# Side-chain preferences of a minibinder against an Exiguobacterium monooxygenase

The target is an antibiotic biosynthesis monooxygenase from Exiguobacterium, possibly a single domain of the full protein. The site is a largely helical surface with adjoining loops, mixing nonpolar and charged side chains.

Target sequence: MPSKLFITFGSGNFVDQIRSRDAQIRAAGGNGEALLWIETDGKSPFQSGNSYTLLETRGNFDEKGTIFYWSIPADQNSGDLFIHQVMSDPKVLGAEYGSFQALRIARVERATDLVLLIQFKDEGDASRYAKSVERLTVDQYAEEAGKSFAPSPIMKRYQLVPPLH

Starting minibinder, 91 residues: DMVEAMEKLLTSPKKIRFLVKAFVEEVVGEEVEESKVQEFHQKIRSNPKLSNEEVLDLAEKFAEEKVKDEEIKEELLKIVEKGRKVVEENQ

The predicted pose of the binder on its target:
């Protein structure tokens, strides 16, 4: 099971070029932006972006659906609380919305900030989850994890891009 | 329904910032260009010391200047009004 996660953002026009570097690279797009990521024990195939240590892993990413991406400023203790809050409550992770396909929580290397990735296969379920009390509760936990002077957490949705050939 | 979710969650001043951001992203973002939504979020994200009143003022200004759809504008302004009441009641 891989221990590292690498994430980069790029233009939608360059997704195929970037992911041709490794068949294990996954991509999702939205509004002209693309989220690309890979889980590996090796080196990042990306020229830019962030490196993470995986802390929570559930399920396997599918080729289809929607991925929710949270970037969560946090220190070690508040990050650990965030992880506990979301992992102990299946409802906030979308149990009533068809349950997630895959989940990852990771910590930025040499830092304490977190990323949370949640994939739903069904776009209707993802849309309902995105507008739900449960999704907004994850946002609340993320905001509470942040320090008062840090940037606020970011949440964005992206649509999975089918694999190359 | 996101308005229903907002009514359930918008119960204290500490929730205003993230709820306003989420509503703009998920509801207003359906009608307004992504770049304008990102600009709004960046103003709030880069200024963590903004008061709740300042966040609500920014949201109101955004509704009036950037949101063309009258129904979506009215929904955002309703959330702003509810947020102002929450702030006032918790002073």
């Amino acid at each position: 099971m891989p221990s590292k996660l690498f994430i980069t953002f790029g233009s939608g026009n360059f997704v195929d070029q970037i992911r041709s570097r490794d068949a294990q690279i996954r991509a999702a797009g939205g509004n002209g932006e693309a989220l690309l990521w890979i889980e590996t024990d090796g080196k990042s195939p990306f020229q830019s972006g962030n490196s993470y240590t995986l802390l929570e892993t559930r399920g396997n990413f599918d080729e289809k659906g929607t991925i929710f991406y949270w970037s969560i400023p946090a220190d070690q203790n508040s990050g650990d609380l965030f992880i506990h809050q979301v992992m102990s409550d299946p409802k906030v992770l979308g149990a009533e919305y068809g349950s997630f396909q895959a989940l990852r929580i990771a910590r930025v290397e040499r830092a304490t900030d977190l990323v949370l990735l949640i994939q739903f296969k069904d776009e209707g379920d993802a849309s309902r989850y995105a507008k739900s009390v449960e999704r907004l509760t994850v946002d609340q936990y993320a905001e509470e994890a942040g320090k008062s002077f840090a940037p606020s957490p970011i949440m964005k949705r992206y649509q999975l891009v089918p694999p190359l050939h | 329904d996101m308005v229903e979710a907002m009514e359930k969650l918008l119960t204290s001043p500490k929730k205003i910032r993230f709820l306003v951001k989420a509503f703009v992203e998920e509801v207003v973002g359906e009608e307004v260009e992504e770049s304008k939504v990102q600009e709004f979020h960046q103003k709030i994200r880069s200024n963590p010391k903004l008061s709740n009143e300042e966040v609500l003022d920014l949201a109101e200004k955004f509704a009036e200047e950037k949101v063309k759809d009258e129904e979506i504008k009215e929904e955002l302004l309703k959330i702003v009004e509810k947020g102002r009441k929450v702030v006032e009641e918790n002073q």

On the target, the helical portion presents hydrophobic Val133 and Leu136, basic Lys131 and Arg135, and a polar stretch of Asp139, Gln140 and Glu143. A loop follows from Lys147 to Pro153.

Each round applies substitutions to the baseline, meaning the best binder so far. All structures and changes in binding described here come from computation, not from measurement.

## Round 1: p.Ala22Lys

Ala22, in the binder's second helix, only grazes target Arg135, Leu136 and Asp139. Replacing it with lysine brings a large predicted gain, and the variant becomes the baseline.

Lys22 lies against target Asp139 and forms a salt bridge with it. This pairing probably outweighs both the nearby positive charge of target Arg135 and the loss of salt bridges from binder Glu26 and Glu30 to target Arg157 and Lys131, respectively.

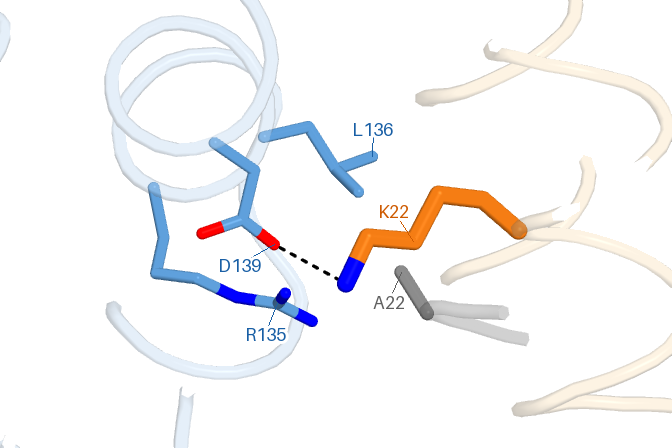
The p.Ala22Lys substitution, with the old side chain in gray, the new one in orange, and target Arg135, Leu136 and Asp139 in blue. The close-ups each come from a single predicted structure, whose polar contacts are dashed; some don't hold up in repeat predictions, and the text doesn't count them.

## Round 2: p.Lys15Asn and p.Lys22Ala

Binder Lys15, which rests against target Gln140, becomes asparagine, while Lys22, the partner of target Asp139, reverts to alanine. Predicted affinity is essentially unchanged, and the baseline stands.

Asn15 hydrogen-bonds to target Gln140. The bridge to Asp139 disappears, but those lost in round 1 return. Since alanine alone fares much worse than lysine, Asn15 may be compensating, although it is not tested separately.

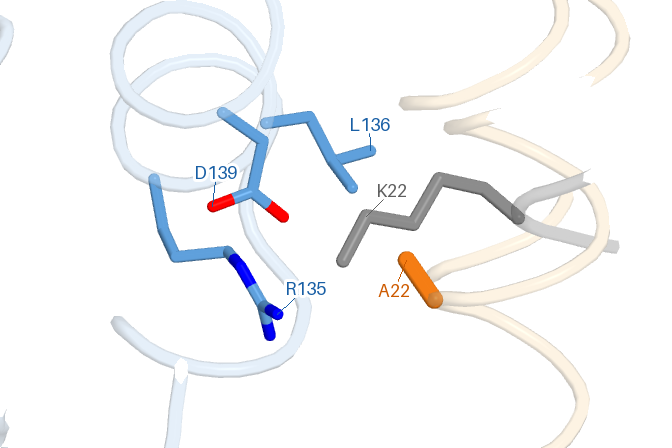
The p.Lys22Ala substitution beside target Arg135, Leu136 and Asp139.

## Round 3: p.His41Lys

His41, in the binder's third helix, has no persistent contact with the target. Lysine is predicted to be tolerated without benefit and is not adopted.

Lys41 likewise finds no lasting partner, which may explain the neutral result, although binder Arg45 gains a hydrogen bond to target Ser152.

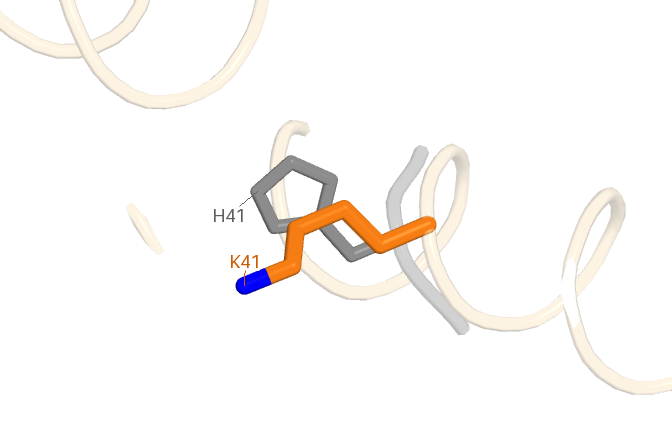
The p.His41Lys substitution, with no target residue near enough to be drawn.

## Round 4: p.Glu26Trp

Glu26, in the binder's second helix, forms a salt bridge with target Arg135 while lying near the like charge of Asp139. Tryptophan here is expected to reduce affinity and is set aside.

Trp26 contacts target Ala130, Lys131 and Arg157, and binder Glu25 now meets target Ile154. The added packing apparently fails to repay the lost charge pair.

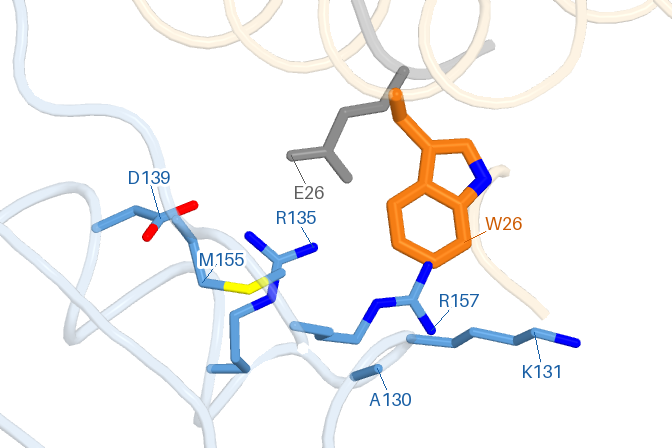
The p.Glu26Trp substitution among target Ala130, Lys131, Arg135, Asp139 and Arg157.

## Round 5: p.Met2Arg

Met2, in the binder's first helix, sits against target Lys131 and Leu136. With arginine in its place, the modelled interface deteriorates sharply, so methionine stays.

Arg2 still touches target Lys131 but leaves Leu136. A charged group is probably a poor replacement for a nonpolar one between a leucine and a lysine.

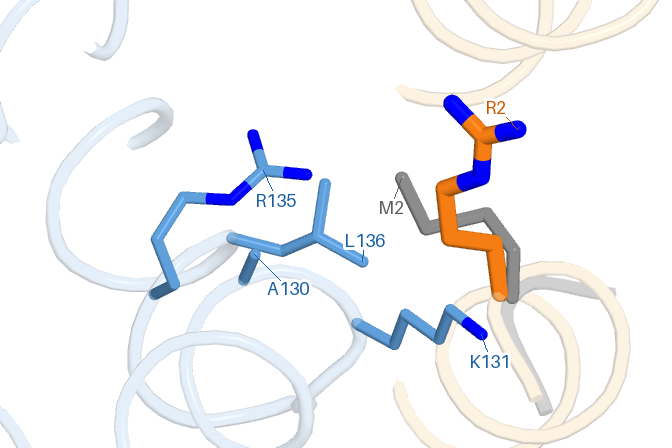
The p.Met2Arg substitution with target Ala130, Lys131, Arg135 and Leu136.

## Round 6: p.Phe18Lys

Phe18, in the binder's second helix, lies across target Asp139, Gln140 and Glu143. Lysine is computed to be highly unfavorable, and the baseline is retained.

The variant cannot be placed reliably on the target, so its contacts offer no explanation. Plausibly the ring supplies a broad packing surface that a flexible cation cannot, even among acidic neighbors.

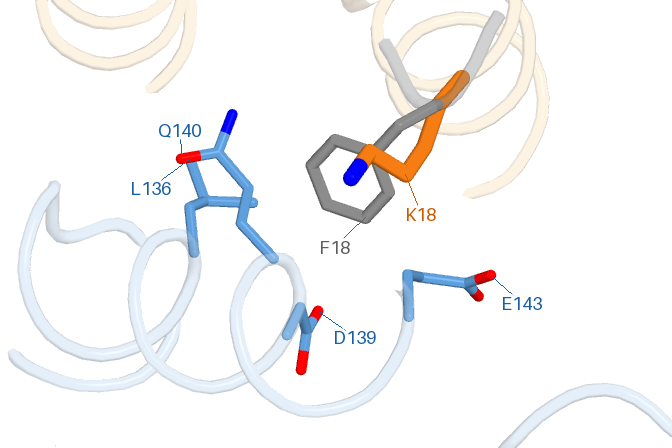
The p.Phe18Lys substitution with target Leu136, Asp139, Gln140 and Glu143.

## Round 7: p.Met2Trp and p.Lys21Arg

Tryptophan replaces binder Met2, which contacts target Lys131 and Leu136. Arginine replaces Lys21 of the second helix, which bridges to target Glu143 and hydrogen-bonds to Ser152. The result is a large predicted loss, and neither is kept.

Trp2 holds target Leu136 but not Lys131, while Arg21 keeps the salt bridge without the hydrogen bond. Either bulkier side chain could be responsible.

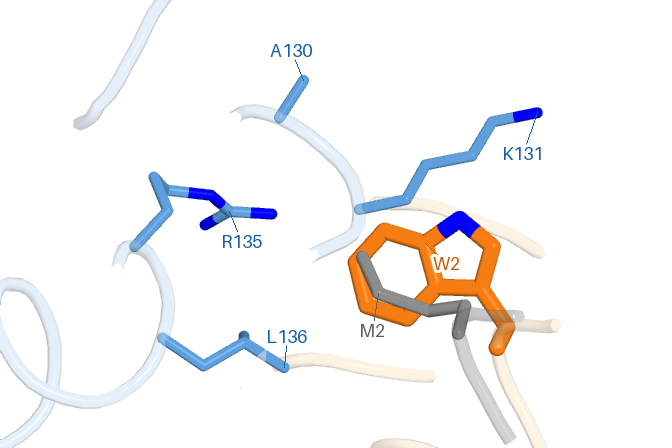
The p.Met2Trp substitution with target Ala130, Lys131, Arg135 and Leu136.

## Round 8: p.Lys22His

Histidine takes the place of binder Lys22, which pairs with target Asp139 near Arg135. The substitution is predicted to be severely damaging, and lysine remains.

No dependable bound arrangement emerges. Being shorter and mostly uncharged at neutral pH, histidine presumably cannot sustain the salt bridge.

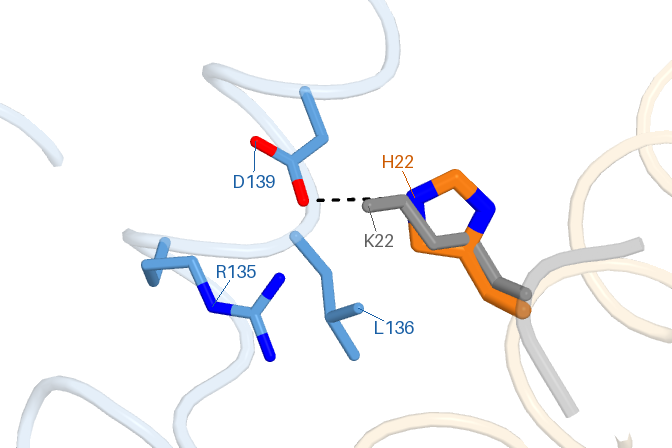
The p.Lys22His substitution beside target Arg135, Leu136 and Asp139.

## Round 9: p.Lys15Gln and p.Phe18Tyr

Binder Lys15 touches target Gln140, and Phe18 spans target Asp139, Gln140 and Glu143. Changing them to glutamine and tyrosine is expected to reduce affinity greatly, and the baseline stands.

The variant's position on the target is uncertain. The tyrosine hydroxyl may be hard to accommodate, but its effect cannot be separated from that of Gln15.

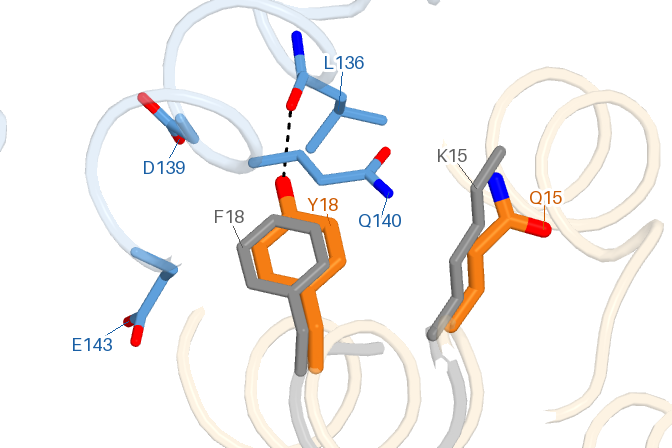
The p.Phe18Tyr and p.Lys15Gln substitutions with target Leu136, Asp139, Gln140 and Glu143.

## Round 10: p.Leu9Met and p.Glu31Tyr

Leu9, in the binder's first helix, covers target Val133 and Leu136, whereas Glu31, in the second, has no stable target partner. With methionine and tyrosine in their places, the modelled interface improves, and both enter the baseline.

Met9 touches the same residues as leucine, and Tyr31 makes no lasting contact. Flexible methionine may fit the hydrophobic patch better, but the contacts neither explain the result nor assign it to one substitution.

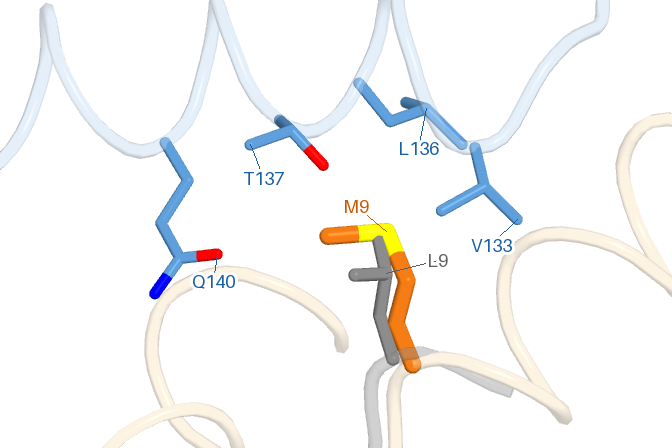
The p.Leu9Met substitution with target Val133, Leu136, Thr137 and Gln140.

## Round 11: p.Lys21Met and p.His41Lys

Binder Lys21, salt-bridged to target Glu143, becomes methionine, and His41, still without a regular partner, becomes lysine. The combination is computed to be favorable and is carried forward.

Met21 rests against target Glu143, and Lys41 hydrogen-bonds to target Ser152. Binder Arg45 now bridges to Glu143, bonds to the backbone of target Gly146 and touches Ser152. Because p.His41Lys alone is neutral in round 3, removing the charge at position 21 may let Lys41 and Arg45 engage, although Met21 is not tested alone.

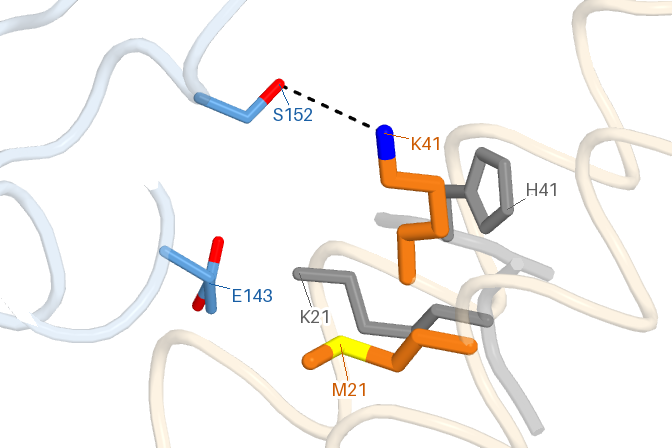
The p.Lys21Met and p.His41Lys substitutions with target Glu143 and Ser152.

## Round 12: p.Glu26Leu

Binder Glu26, still paired with target Arg135 and close to Asp139, changes to leucine. A large predicted loss follows, so glutamate is retained.

Leu26 scarcely reaches target Arg135, and binder Arg45 loses its hydrogen bonds to the backbone of target Gly146 and Phe149. Together with round 4, this suggests that the salt bridge is worth more than relief from repulsion by Asp139.

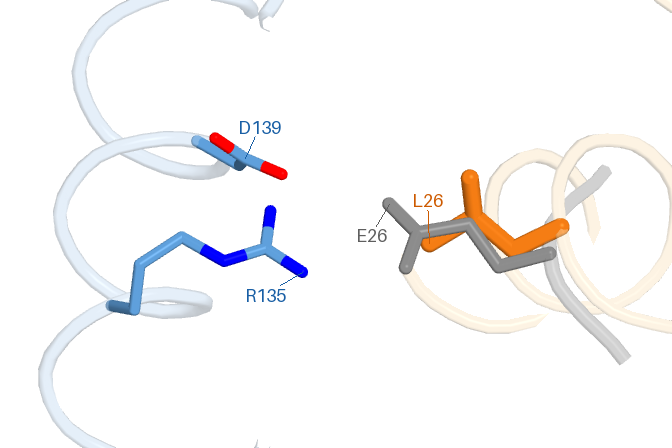
The p.Glu26Leu substitution beside target Arg135 and Asp139.

## Round 13: p.Lys22Arg

In this baseline, binder Lys22 leans on target Leu136 as well as bridging to Asp139. Arginine is expected to reduce affinity and is not adopted.

Arg22 makes the same contacts, which therefore do not account for the difference. Its broader guanidinium group may sit less comfortably near target Arg135.

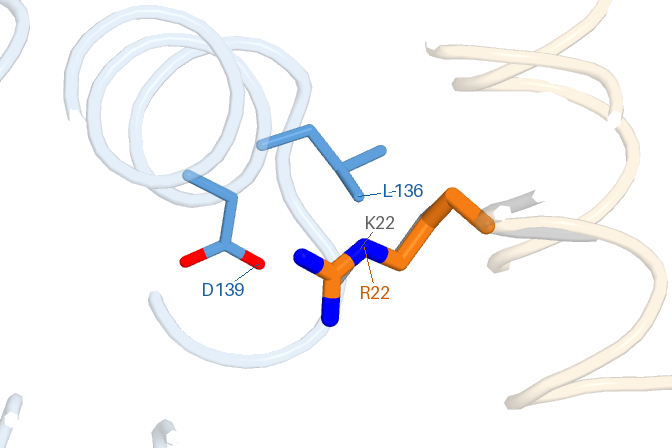
The p.Lys22Arg substitution beside target Leu136 and Asp139.

## Round 14: p.Ala5Ser and p.Phe18Ile

Ala5, in the binder's first helix, nestles against target Ser132 and Val133, while Phe18 covers target Asp139, Gln140 and Glu143. Serine and isoleucine together are computed to be strongly unfavorable, and both are dropped.

Ser5 adds a hydrogen bond to the backbone of target Lys131, but Ile18 misses Asp139. Binder Lys22 also leaves target Leu136, and Arg45 loses its backbone bonds. Removal of the ring is a plausible cause, consistent with round 6, though serine may contribute.

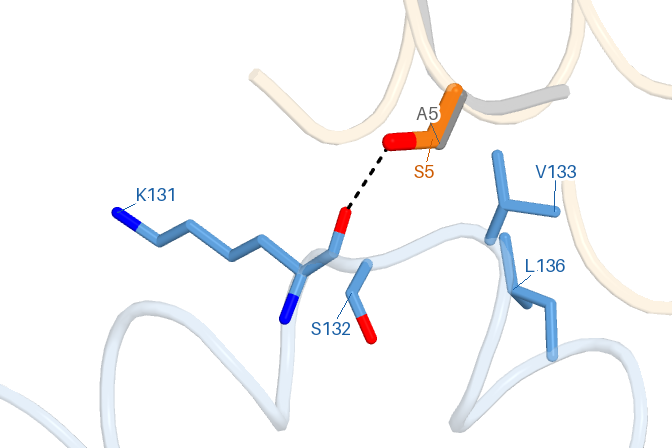
The p.Ala5Ser substitution with target Lys131, Ser132, Val133 and Leu136.

## Round 15: p.Ala5Tyr and p.Arg45His

Tyrosine replaces binder Ala5, next to target Ser132 and Val133. Histidine replaces Arg45 of the third helix, which engages target Glu143, Ser152 and the backbone of Gly146 and Phe149. The pair is predicted to be very damaging, leaving the baseline unchanged.

The model yields no trustworthy placement. Tyrosine may crowd a space suited to alanine, and histidine may lack the reach and charge of arginine, but their shares are unresolved.

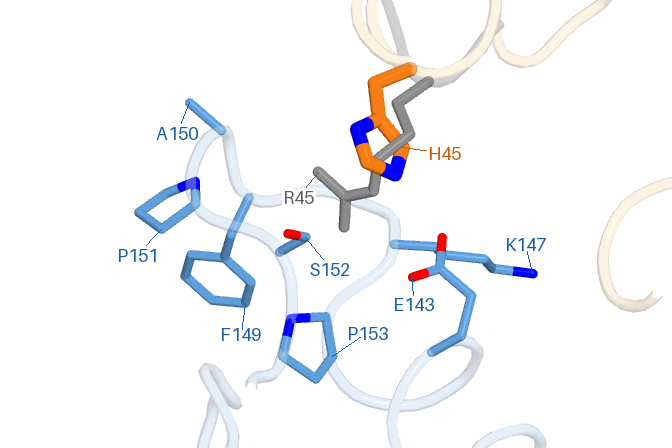
The p.Arg45His substitution, laid onto the baseline's pose, with target Glu143, Lys147 and Phe149 to Pro153.

## Round 16: p.Met2Tyr and p.Lys66Leu

Binder Met2 contacts target Lys131 and Leu136, while Lys66, in the fourth helix, has no consistent target contact. With tyrosine and leucine substituted, the modelled interface deteriorates markedly, and neither is kept.

Tyr2 preserves those contacts and adds a hydrogen bond to target Arg135, while Leu66 remains unengaged. The contacts leave the result unexplained; an awkward fit of the ring or an effect of Leu66 on the binder's fold is possible.

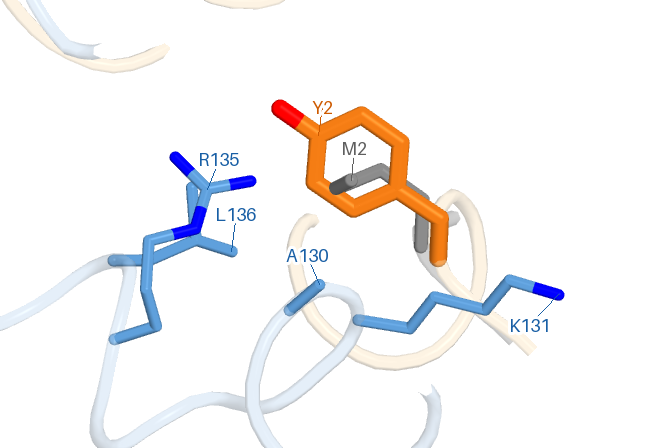
The p.Met2Tyr substitution with target Ala130, Lys131, Arg135 and Leu136.

## The resulting design

The best design is the baseline established in round 11. It carries p.Leu9Met, p.Lys21Met, p.Ala22Lys, p.Glu31Tyr and p.His41Lys, has a confidently modelled interface, and shows a large predicted gain over the start.

Final sequence: DMVEAMEKMLTSPKKIRFLVMKFVEEVVGEYVEESKVQEFKQKIRSNPKLSNEEVLDLAEKFAEEKVKDEEIKEELLKIVEKGRKVVEENQ

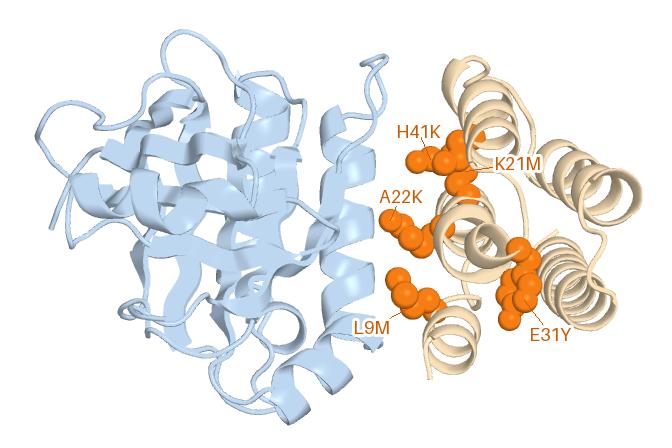
The whole final complex, with the target in pale blue, the binder in pale orange, and side chains that differ from the start as orange spheres.

## What the target wants from a binder

Around target Val133 and Leu136, the predictions favor a nonpolar face on the binder's first helix: methionine at position 2, a small alanine at 5, and methionine or leucine at 9. Arginine at 2 is disfavored, as are the paired variants containing aromatic residues at 2, or serine or tyrosine at 5.

On the second helix, they favor Phe18 across target Asp139, Gln140 and Glu143, together with complementary charges: Lys22 for target Asp139 and Glu26 for target Arg135. Lys22 provides the only predicted gain traced to a single substitution. By these predictions, the choices to avoid are histidine or even arginine at 22, hydrophobic residues at 26, and replacement of Phe18, although only lysine is tested alone there.

Toward the target's loop, the predictions favor uncharged Met21 combined with Lys41, which bonds to target Ser152. In this arrangement the long, basic side chain of binder Arg45 links target Glu143 with the backbone of Gly146 and Phe149.